The target is protein S100-G from frogs and toads (Anura), a member of the S100 family of calcium-binding proteins. Its site is a mostly helical surface where nonpolar side chains lie among polar and charged ones.

Target sequence: MAANLEQQIIQLIGTFKKYAGKDGDSSSLNQAELTEMAMKEFPSLCKNEKKDEILKGVFGKMDMDGDKKVTFDEFAMFFCFITIALEGNLNK

The binder is a 64-residue minibinder that meets this site mainly through its second helix.

Starting sequence: SRRLRRKLRSLKEDKRRVEREIEEVERRGGGSKMELRILNMMLAALEFLIVLIEAMIEEEEDNN

Backbone model:
């Protein structure tokens, strides 16, 4: 689907909220929800036998406050660095 | 695929550089909290991509 930039942003937020918990402000992911999102949104990931170990480490680095939750702000920053790394190299 | 393996090598080199930068900041006596936060987020992104690219390479090999 050829979405404009506004639609892409809304879809990214919607994807995050699709996997986030059910409290009245669905602004965070726990580890299980992050893992589910990674597997469904990046299906090739299932081929790597180390995926569970790596995703646990990724969650730990994203969960900066240690409260077992990743906020949308943390997710957005993570997504930004993924995008930069795919386009080129970080810290050139 | 040559392109995927080249990208994987580049990501692994970047990961080593970020890891060394984290060690340097920690050795210097902790640096700023924001600096370590940014570096750890970069590392998380690199580790995720390495796993994803490895999976894509394996997927290509299994289809042959």
């Amino acid at each position: 689907m050829a979405a404009n930039l506004e639609q892409q942003i809304i879809q990214l937020i919607g994807t995050f909220k699709k996997y986030a918990g059910k409290d009245g402000d669905s602004s965070s992911l726990n580890q299980a929800e992050l893992t589910e999102m990674a597997m469904k949104e990046f299906p090739s990931l299932c081929k790597n036998e180390k995926k569970d170990e790596i995703l646990k480490g990724v969650f730990g680095k994203m969960d900066m406050d240690g409260d077992k939750k990743v906020t949308f702000d943390e997710f957005a920053m993570f997504f930004c660095f993924i995008t930069i790394a795919l386009e080129g190299n970080l810290n050139k | 695929s040559r392109r995927l393996r080249r990208k994987l090598r580049s990501l692994k080199e970047d990961k080593r550089r970020v890891e060394r930068e984290i060690e340097e900041v920690e050795r210097r006596g902790g640096g700023s909290k924001m600096e370590l936060r940014i570096l750890n987020m970069m590392l998380a992104a690199l580790e995720f991509l390495i796993v994803l690219i490895e999976a894509m390479i394996e997927e290509e090999e299994d289809n042959n």

Every structure and binding outcome here comes from computation rather than experiment. Substitutions are always in the binder, and each mutant is made from the best design so far.

## Mutant 1: E47P+E58R

Problem: In helix 2, E47 forms a salt bridge with target K61, while E58 grazes target K47 and N48. Is E47P+E58R predicted to bind less or more avidly than the starting design?

Solution: Far less avidly, and both substitutions are dropped. No reliable bound arrangement emerges. Proline may distort the helix as well as remove the salt bridge, but its effect cannot be separated from that of E58R.

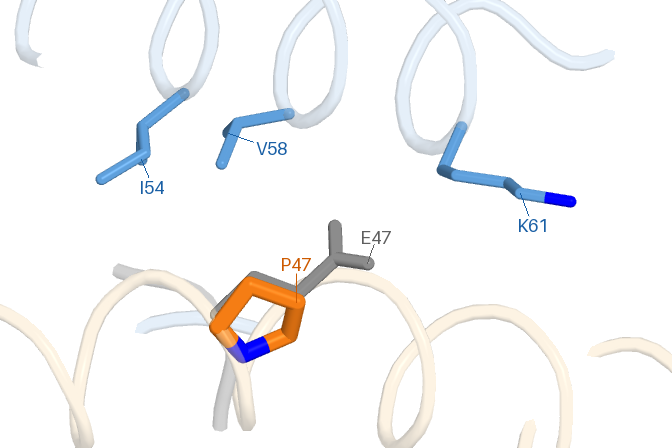
E47P is shown with the old side chain in gray, the new one in orange, and target I54, V58 and K61 in blue. Only one of the repeated predictions is pictured each time, with dashes for its possible hydrogen bonds; only those that persist from model to model count as bonds in the text.

## Mutant 2: K7I+V51L

Problem: K7 in helix 1 brushes target L86. V51 in helix 2 rests against target L45, N48 and I54, with a backbone hydrogen bond to N48. Would K7I+V51L bind more weakly or more strongly than the starting design?

Solution: More strongly, by prediction, so both are carried forward. I7 meets target N89, and L51 keeps valine's contacts while adding target K51 and L55. The longer leucine plausibly fills this patch better, though either substitution could be responsible.

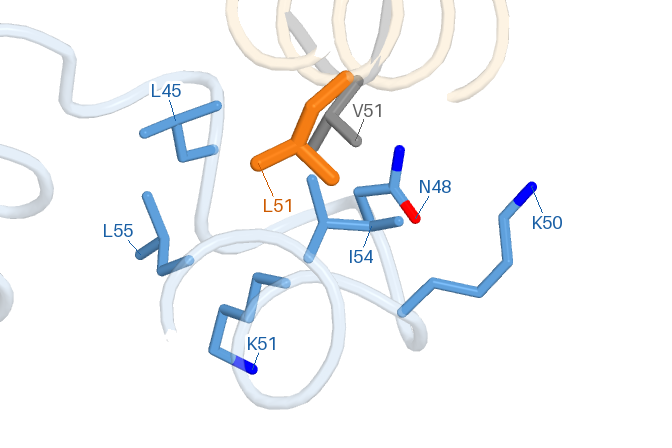
V51L is shown with target L45, N48, K51, I54 and L55.

## Mutant 3: A55K

Problem: A55 in helix 2 lies against target S44. How does A55K compare with the best design so far in predicted affinity?

Solution: It falls far short, and alanine stays. The lysine reaches target K47 and N48, hydrogen-bonding to the K47 backbone, but binder L51 loses its hydrogen bond to target N48 and its contact with target K51. A long, positive side chain probably fits poorly beside the target's own lysines.

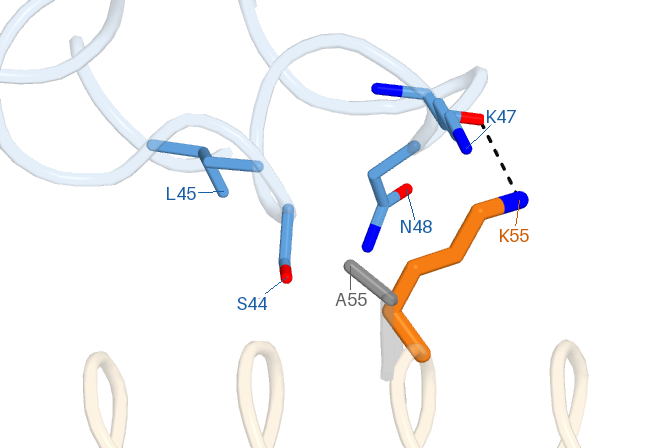
A55K is shown with target S44, L45, K47 and N48.

## Mutant 4: R37H+L49F

Problem: In helix 2, R37 touches target M64, and L49 nestles against target I82, A85 and L86. Does R37H+L49F disrupt the modelled association?

Solution: Yes, severely, and neither is kept. H37 retains target M64 and adds E74, while F49 loses target I82 and binder M41 loses target M64. A rigid ring may fit this nonpolar patch less well than leucine, but the histidine could also contribute.

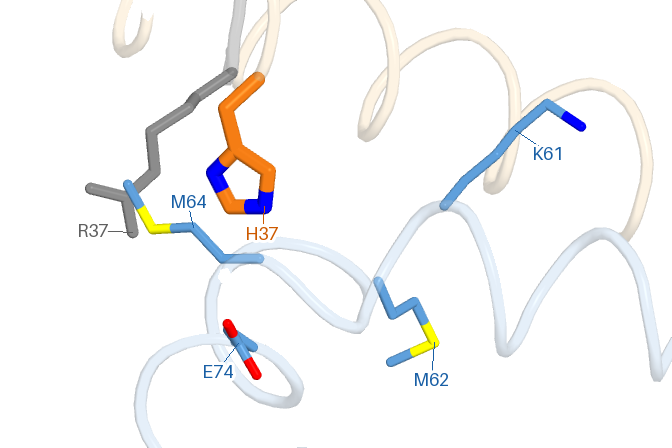
R37H is shown with target K61, M62, M64 and E74.

## Mutant 5: E54D

Problem: E54 in helix 2 hydrogen-bonds to target N48. Is E54D expected to bind less or more avidly than the best design so far?

Solution: About equally avidly, so glutamate stays. The shorter aspartate scarcely reaches target N48, and binder L51 loses its backbone bond to that residue, while binder E47 gains contact with target K61. These hydrogen bonds seem to add little, perhaps because water competes for them.

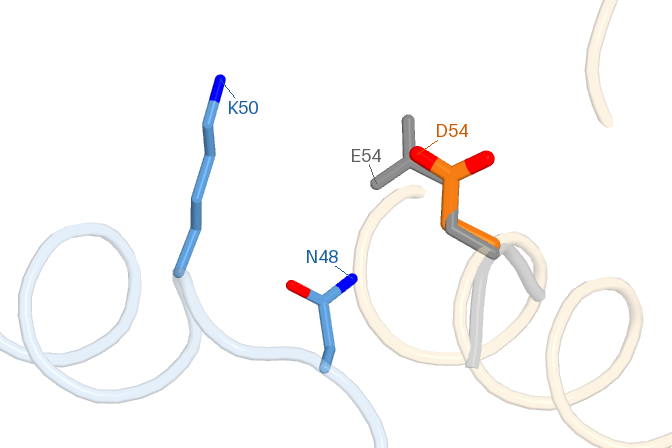
E54D is shown with target N48 and K50.

## Mutant 6: A55S

Problem: Binder A55 offers only a methyl group to target S44. Would A55S bind more weakly or more strongly than the best design so far?

Solution: More strongly in the model, and it is carried forward. Serine touches target S44 and L45 and hydrogen-bonds to target N48, which gives up its bonds to binder L51 and E54. Unlike lysine, serine probably supplies a polar partner without crowding the site.

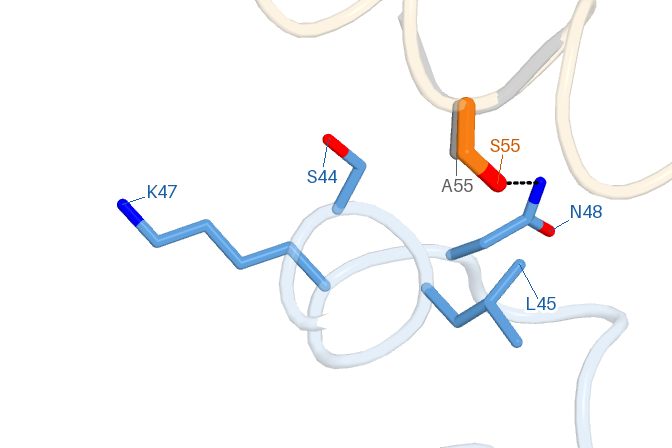
A55S is shown with target S44, L45, K47 and N48.

## Mutant 7: F48V

Problem: F48 in helix 2 sits among target F42, L45, L55, F78 and I82. How does the computed affinity of F48V compare with that of the best design so far?

Solution: It falls far short, so phenylalanine stays. Valine keeps target F78 and I82 and adds V58, but no longer reaches F42, L45 or L55. The large ring appears necessary to span this hydrophobic pocket.

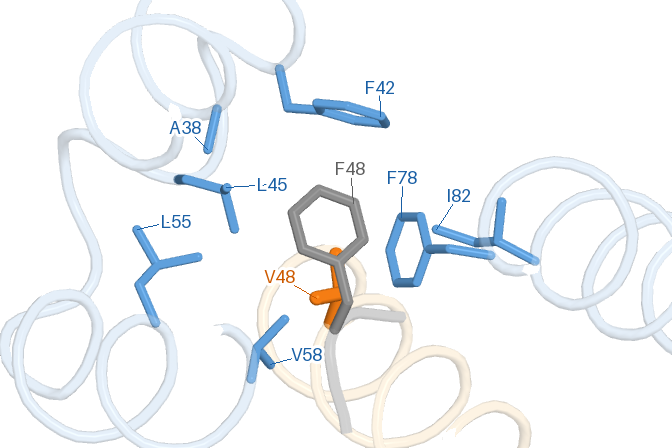
F48V is shown with target F42, L45, L55, V58, F78 and I82.

## Mutant 8: R37K

Problem: Binder R37 now leans on target M64 and forms a salt bridge with target E74. Does R37K disrupt the predicted association?

Solution: No, association is essentially unaffected, and arginine stays. Lysine keeps the positive charge and the contact with target M64 but lacks the salt bridge, suggesting that this pairing is dispensable.

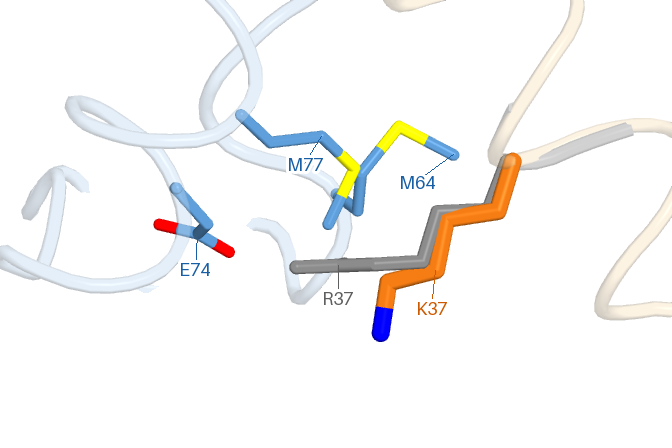
R37K is shown with target M64, E74 and M77.

## Mutant 9: E58L

Problem: E58 in helix 2 only skims target N48. Is E58L predicted to bind less or more avidly than the best design so far?

Solution: About equally avidly, and it is not adopted. Leucine settles against target N48, and binder D62 gains a salt bridge with target K47. A nonpolar side chain probably has little to gain on this polar patch.

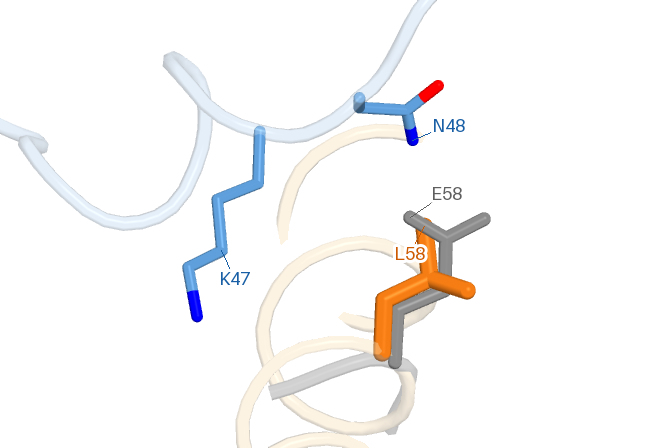
E58L is shown with target K47 and N48.

## Mutant 10: S10N

Problem: S10 in helix 1 hydrogen-bonds to target N89. Would S10N bind more weakly or more strongly than the best design so far?

Solution: Probably neither; the predictions are roughly equal, and serine stays. Asparagine loses the bond and makes only glancing contact with target N89 and K92, so that bond seems to matter little.

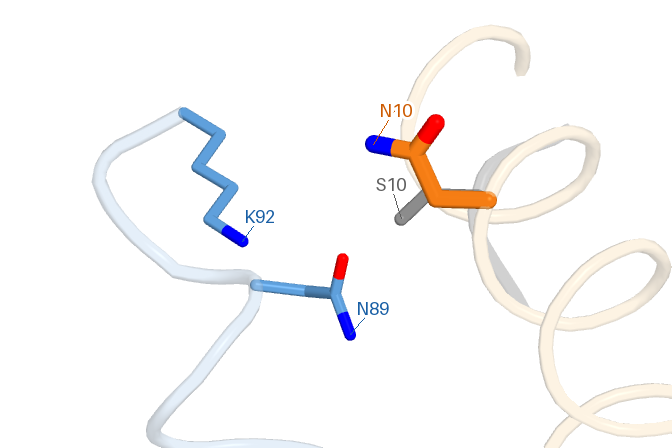
S10N is shown with target N89 and K92.

## Mutant 11: S10G

Problem: S10G removes the binder side chain that hydrogen-bonds to target N89. How does it compare with the best design so far in predicted affinity?

Solution: It outperforms that design and is carried forward. Glycine hardly touches target N89, but neighbouring binder L11 now meets target A85. Since asparagine also loses the bond without benefit, the gain may come from letting helix 1 approach more closely.

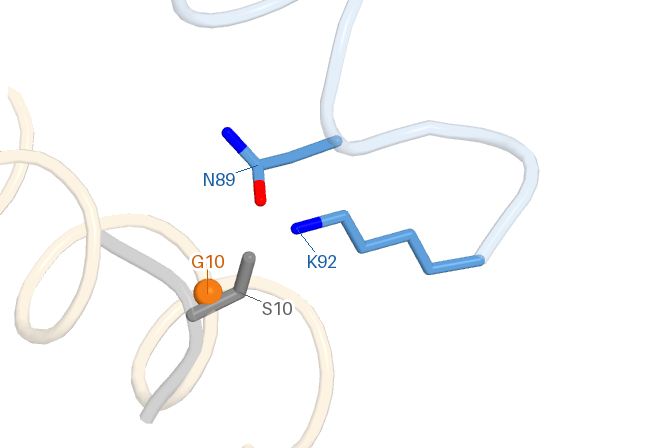
S10G is shown with target N89 and K92.

## Mutant 12: L46Y+L51K

Problem: In helix 2, L46 grazes target A85, while L51 contacts target L45, N48, K51, I54 and L55. Does L46Y+L51K disrupt the modelled association?

Solution: Yes, severely, and both are discarded. Y46 rests on target A85, but the new lysine retains only target I54, and binder A44 and S55 lose target V58 and L45, respectively. Placing a charge in a largely nonpolar patch is a likely cause, although tyrosine may share the blame.

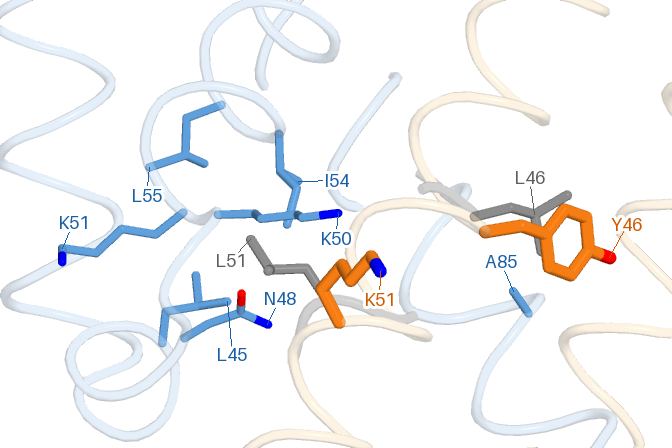
L46Y+L51K is shown with target L45, N48, K51, I54, L55 and A85.

## Mutant 13: R37K+M56Q

Problem: In helix 2, R37 touches target M64 and now forms a salt bridge with target D65, while M56 brushes target S44. Is R37K+M56Q expected to bind less or more avidly than the best design so far?

Solution: About equally avidly, and neither is kept. Lysine preserves both interactions and hydrogen-bonds to the target M64 backbone, while glutamine remains peripheral. Binder E47 loses packing with target K61, and binder E59 its bond to target S44. These changes may be minor or may cancel.

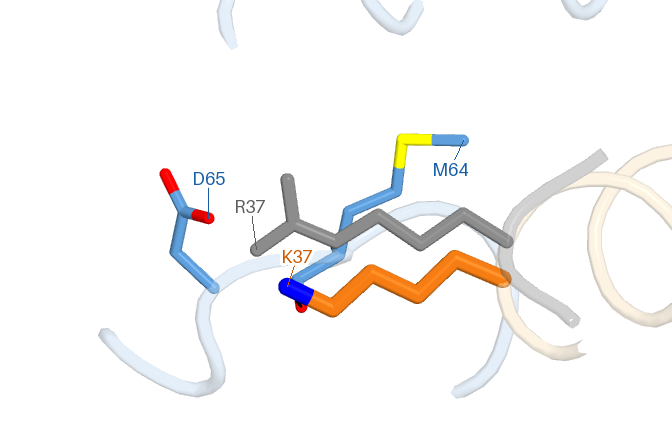
R37K is shown with target M64 and D65.

## Mutant 14: R6K+M42Y

Problem: R6 in helix 1 just reaches target K92, and M42 in helix 2 lies against target F81. Would R6K+M42Y bind more weakly or more strongly than the best design so far?

Solution: Probably neither; computed binding is roughly equal, and the pair is set aside. K6 touches target K92 and hydrogen-bonds to its backbone, while Y42 keeps target F81 and adds A85. The contacts do not explain why no gain follows.

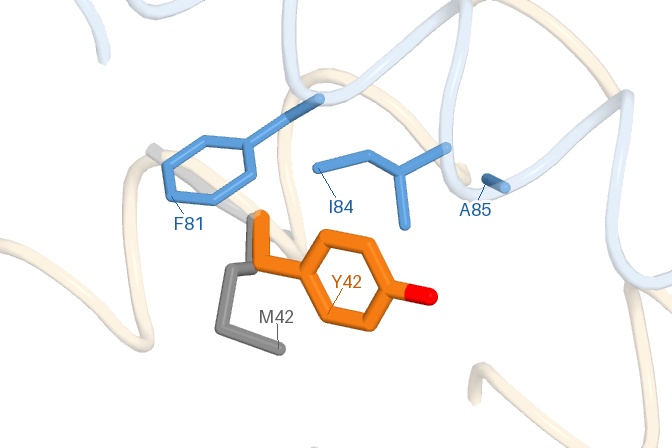
M42Y is shown with target F81, I84 and A85.

## Mutant 15: D14Y

Problem: D14 in helix 1 hydrogen-bonds to target N89. How does D14Y compare with the best design so far in predicted affinity?

Solution: It falls short, so aspartate stays. Tyrosine trades the bond for contact with target A85, and binder E47 loses packing with target K61. With binder S10 gone, aspartate may be a useful polar partner for target N89, or the ring may simply be too bulky.

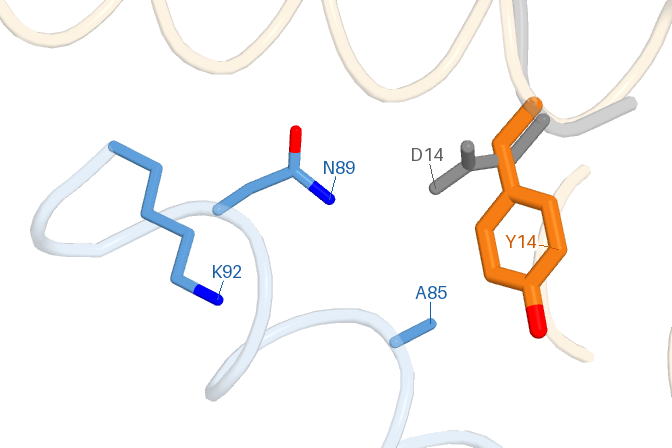
D14Y is shown with target A85, N89 and K92.

## Mutant 16: R6E+A44I

Problem: R6 in helix 1 grazes target K92, and A44 in helix 2 tucks against target V58, K61 and F78. Does R6E+A44I disrupt the computed association?

Solution: Yes, severely, and both are dropped. E6 remains peripheral, while I44 loses target V58. Binder M41 loses target M62 and E74, and binder R37 its salt bridge to target D65. Branched isoleucine may wedge the surfaces apart, though the charge reversal could also matter.

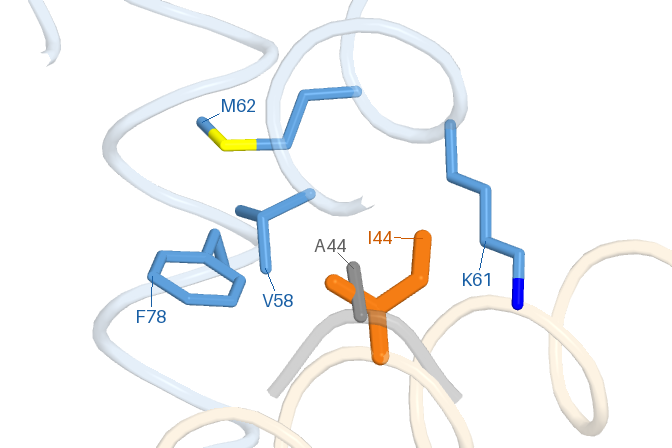
A44I is shown with target V58, K61, M62 and F78.

## Mutant 17: A44M

Problem: A44M puts a longer, flexible side chain where the binder's alanine meets target V58, K61 and F78. Is it predicted to bind less or more avidly than the best design so far?

Solution: Far less avidly, and alanine stays. Methionine keeps those partners, but binder L11 loses target A85, binder M41 loses target M62, and binder R37 loses its salt bridge to target D65. As may happen with isoleucine, extra bulk seems to shift the binder away from other contacts.

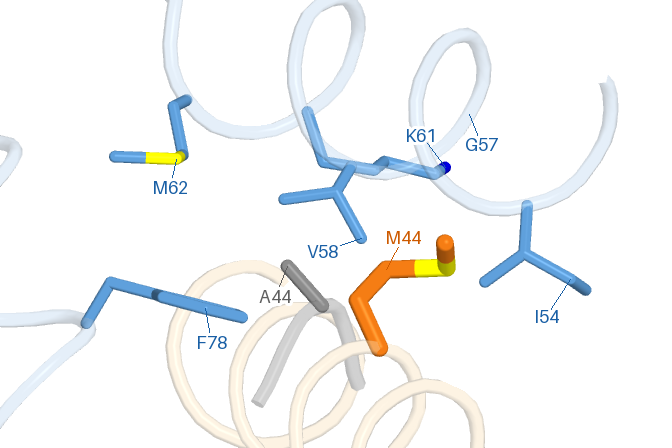
A44M is shown with target V58, K61, M62 and F78.

## The overall best design

The best design is mutant 11, which carries K7I+S10G+V51L+A55S. It is predicted to bind far better than the starting design, and its interface is modelled with confidence.

Final sequence: SRRLRRILRGLKEDKRRVEREIEEVERRGGGSKMELRILNMMLAALEFLILLIESMIEEEEDNN

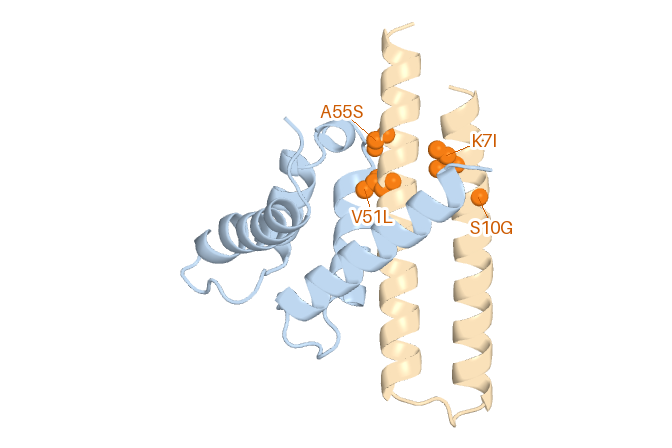
The final complex is shown with the target in pale blue, the binder in pale orange, and side chains that differ from the start as orange spheres.

## What this target wants

The predictions favor a hydrophobic face on binder helix 2. Binder M41 and A45 cover target F78 and F81, and binder L49 covers target I82, A85 and L86, although none is varied alone. The clearest preferences are for a large aromatic at binder position 48, spanning target F42, L55 and F78, and a small alanine at 44. Leucine appears to suit binder position 51, though the evidence comes from paired substitutions.

Around this core, the favored binder has a small polar serine at 55 for target N48, glycine at 10, and aspartate at 14 for target N89. Binder position 37 accepts arginine or lysine, and 54 and 58 tolerate aspartate and leucine, respectively, without gain.

The predictions argue against enlarging binder position 44, shrinking 48, or placing lysine at 55 or tyrosine at 14. Paired substitutions also cast doubt on proline at 47, phenylalanine at 49 and lysine at 51. Matching side-chain size to the available space appears to matter more than adding contacts at the edges.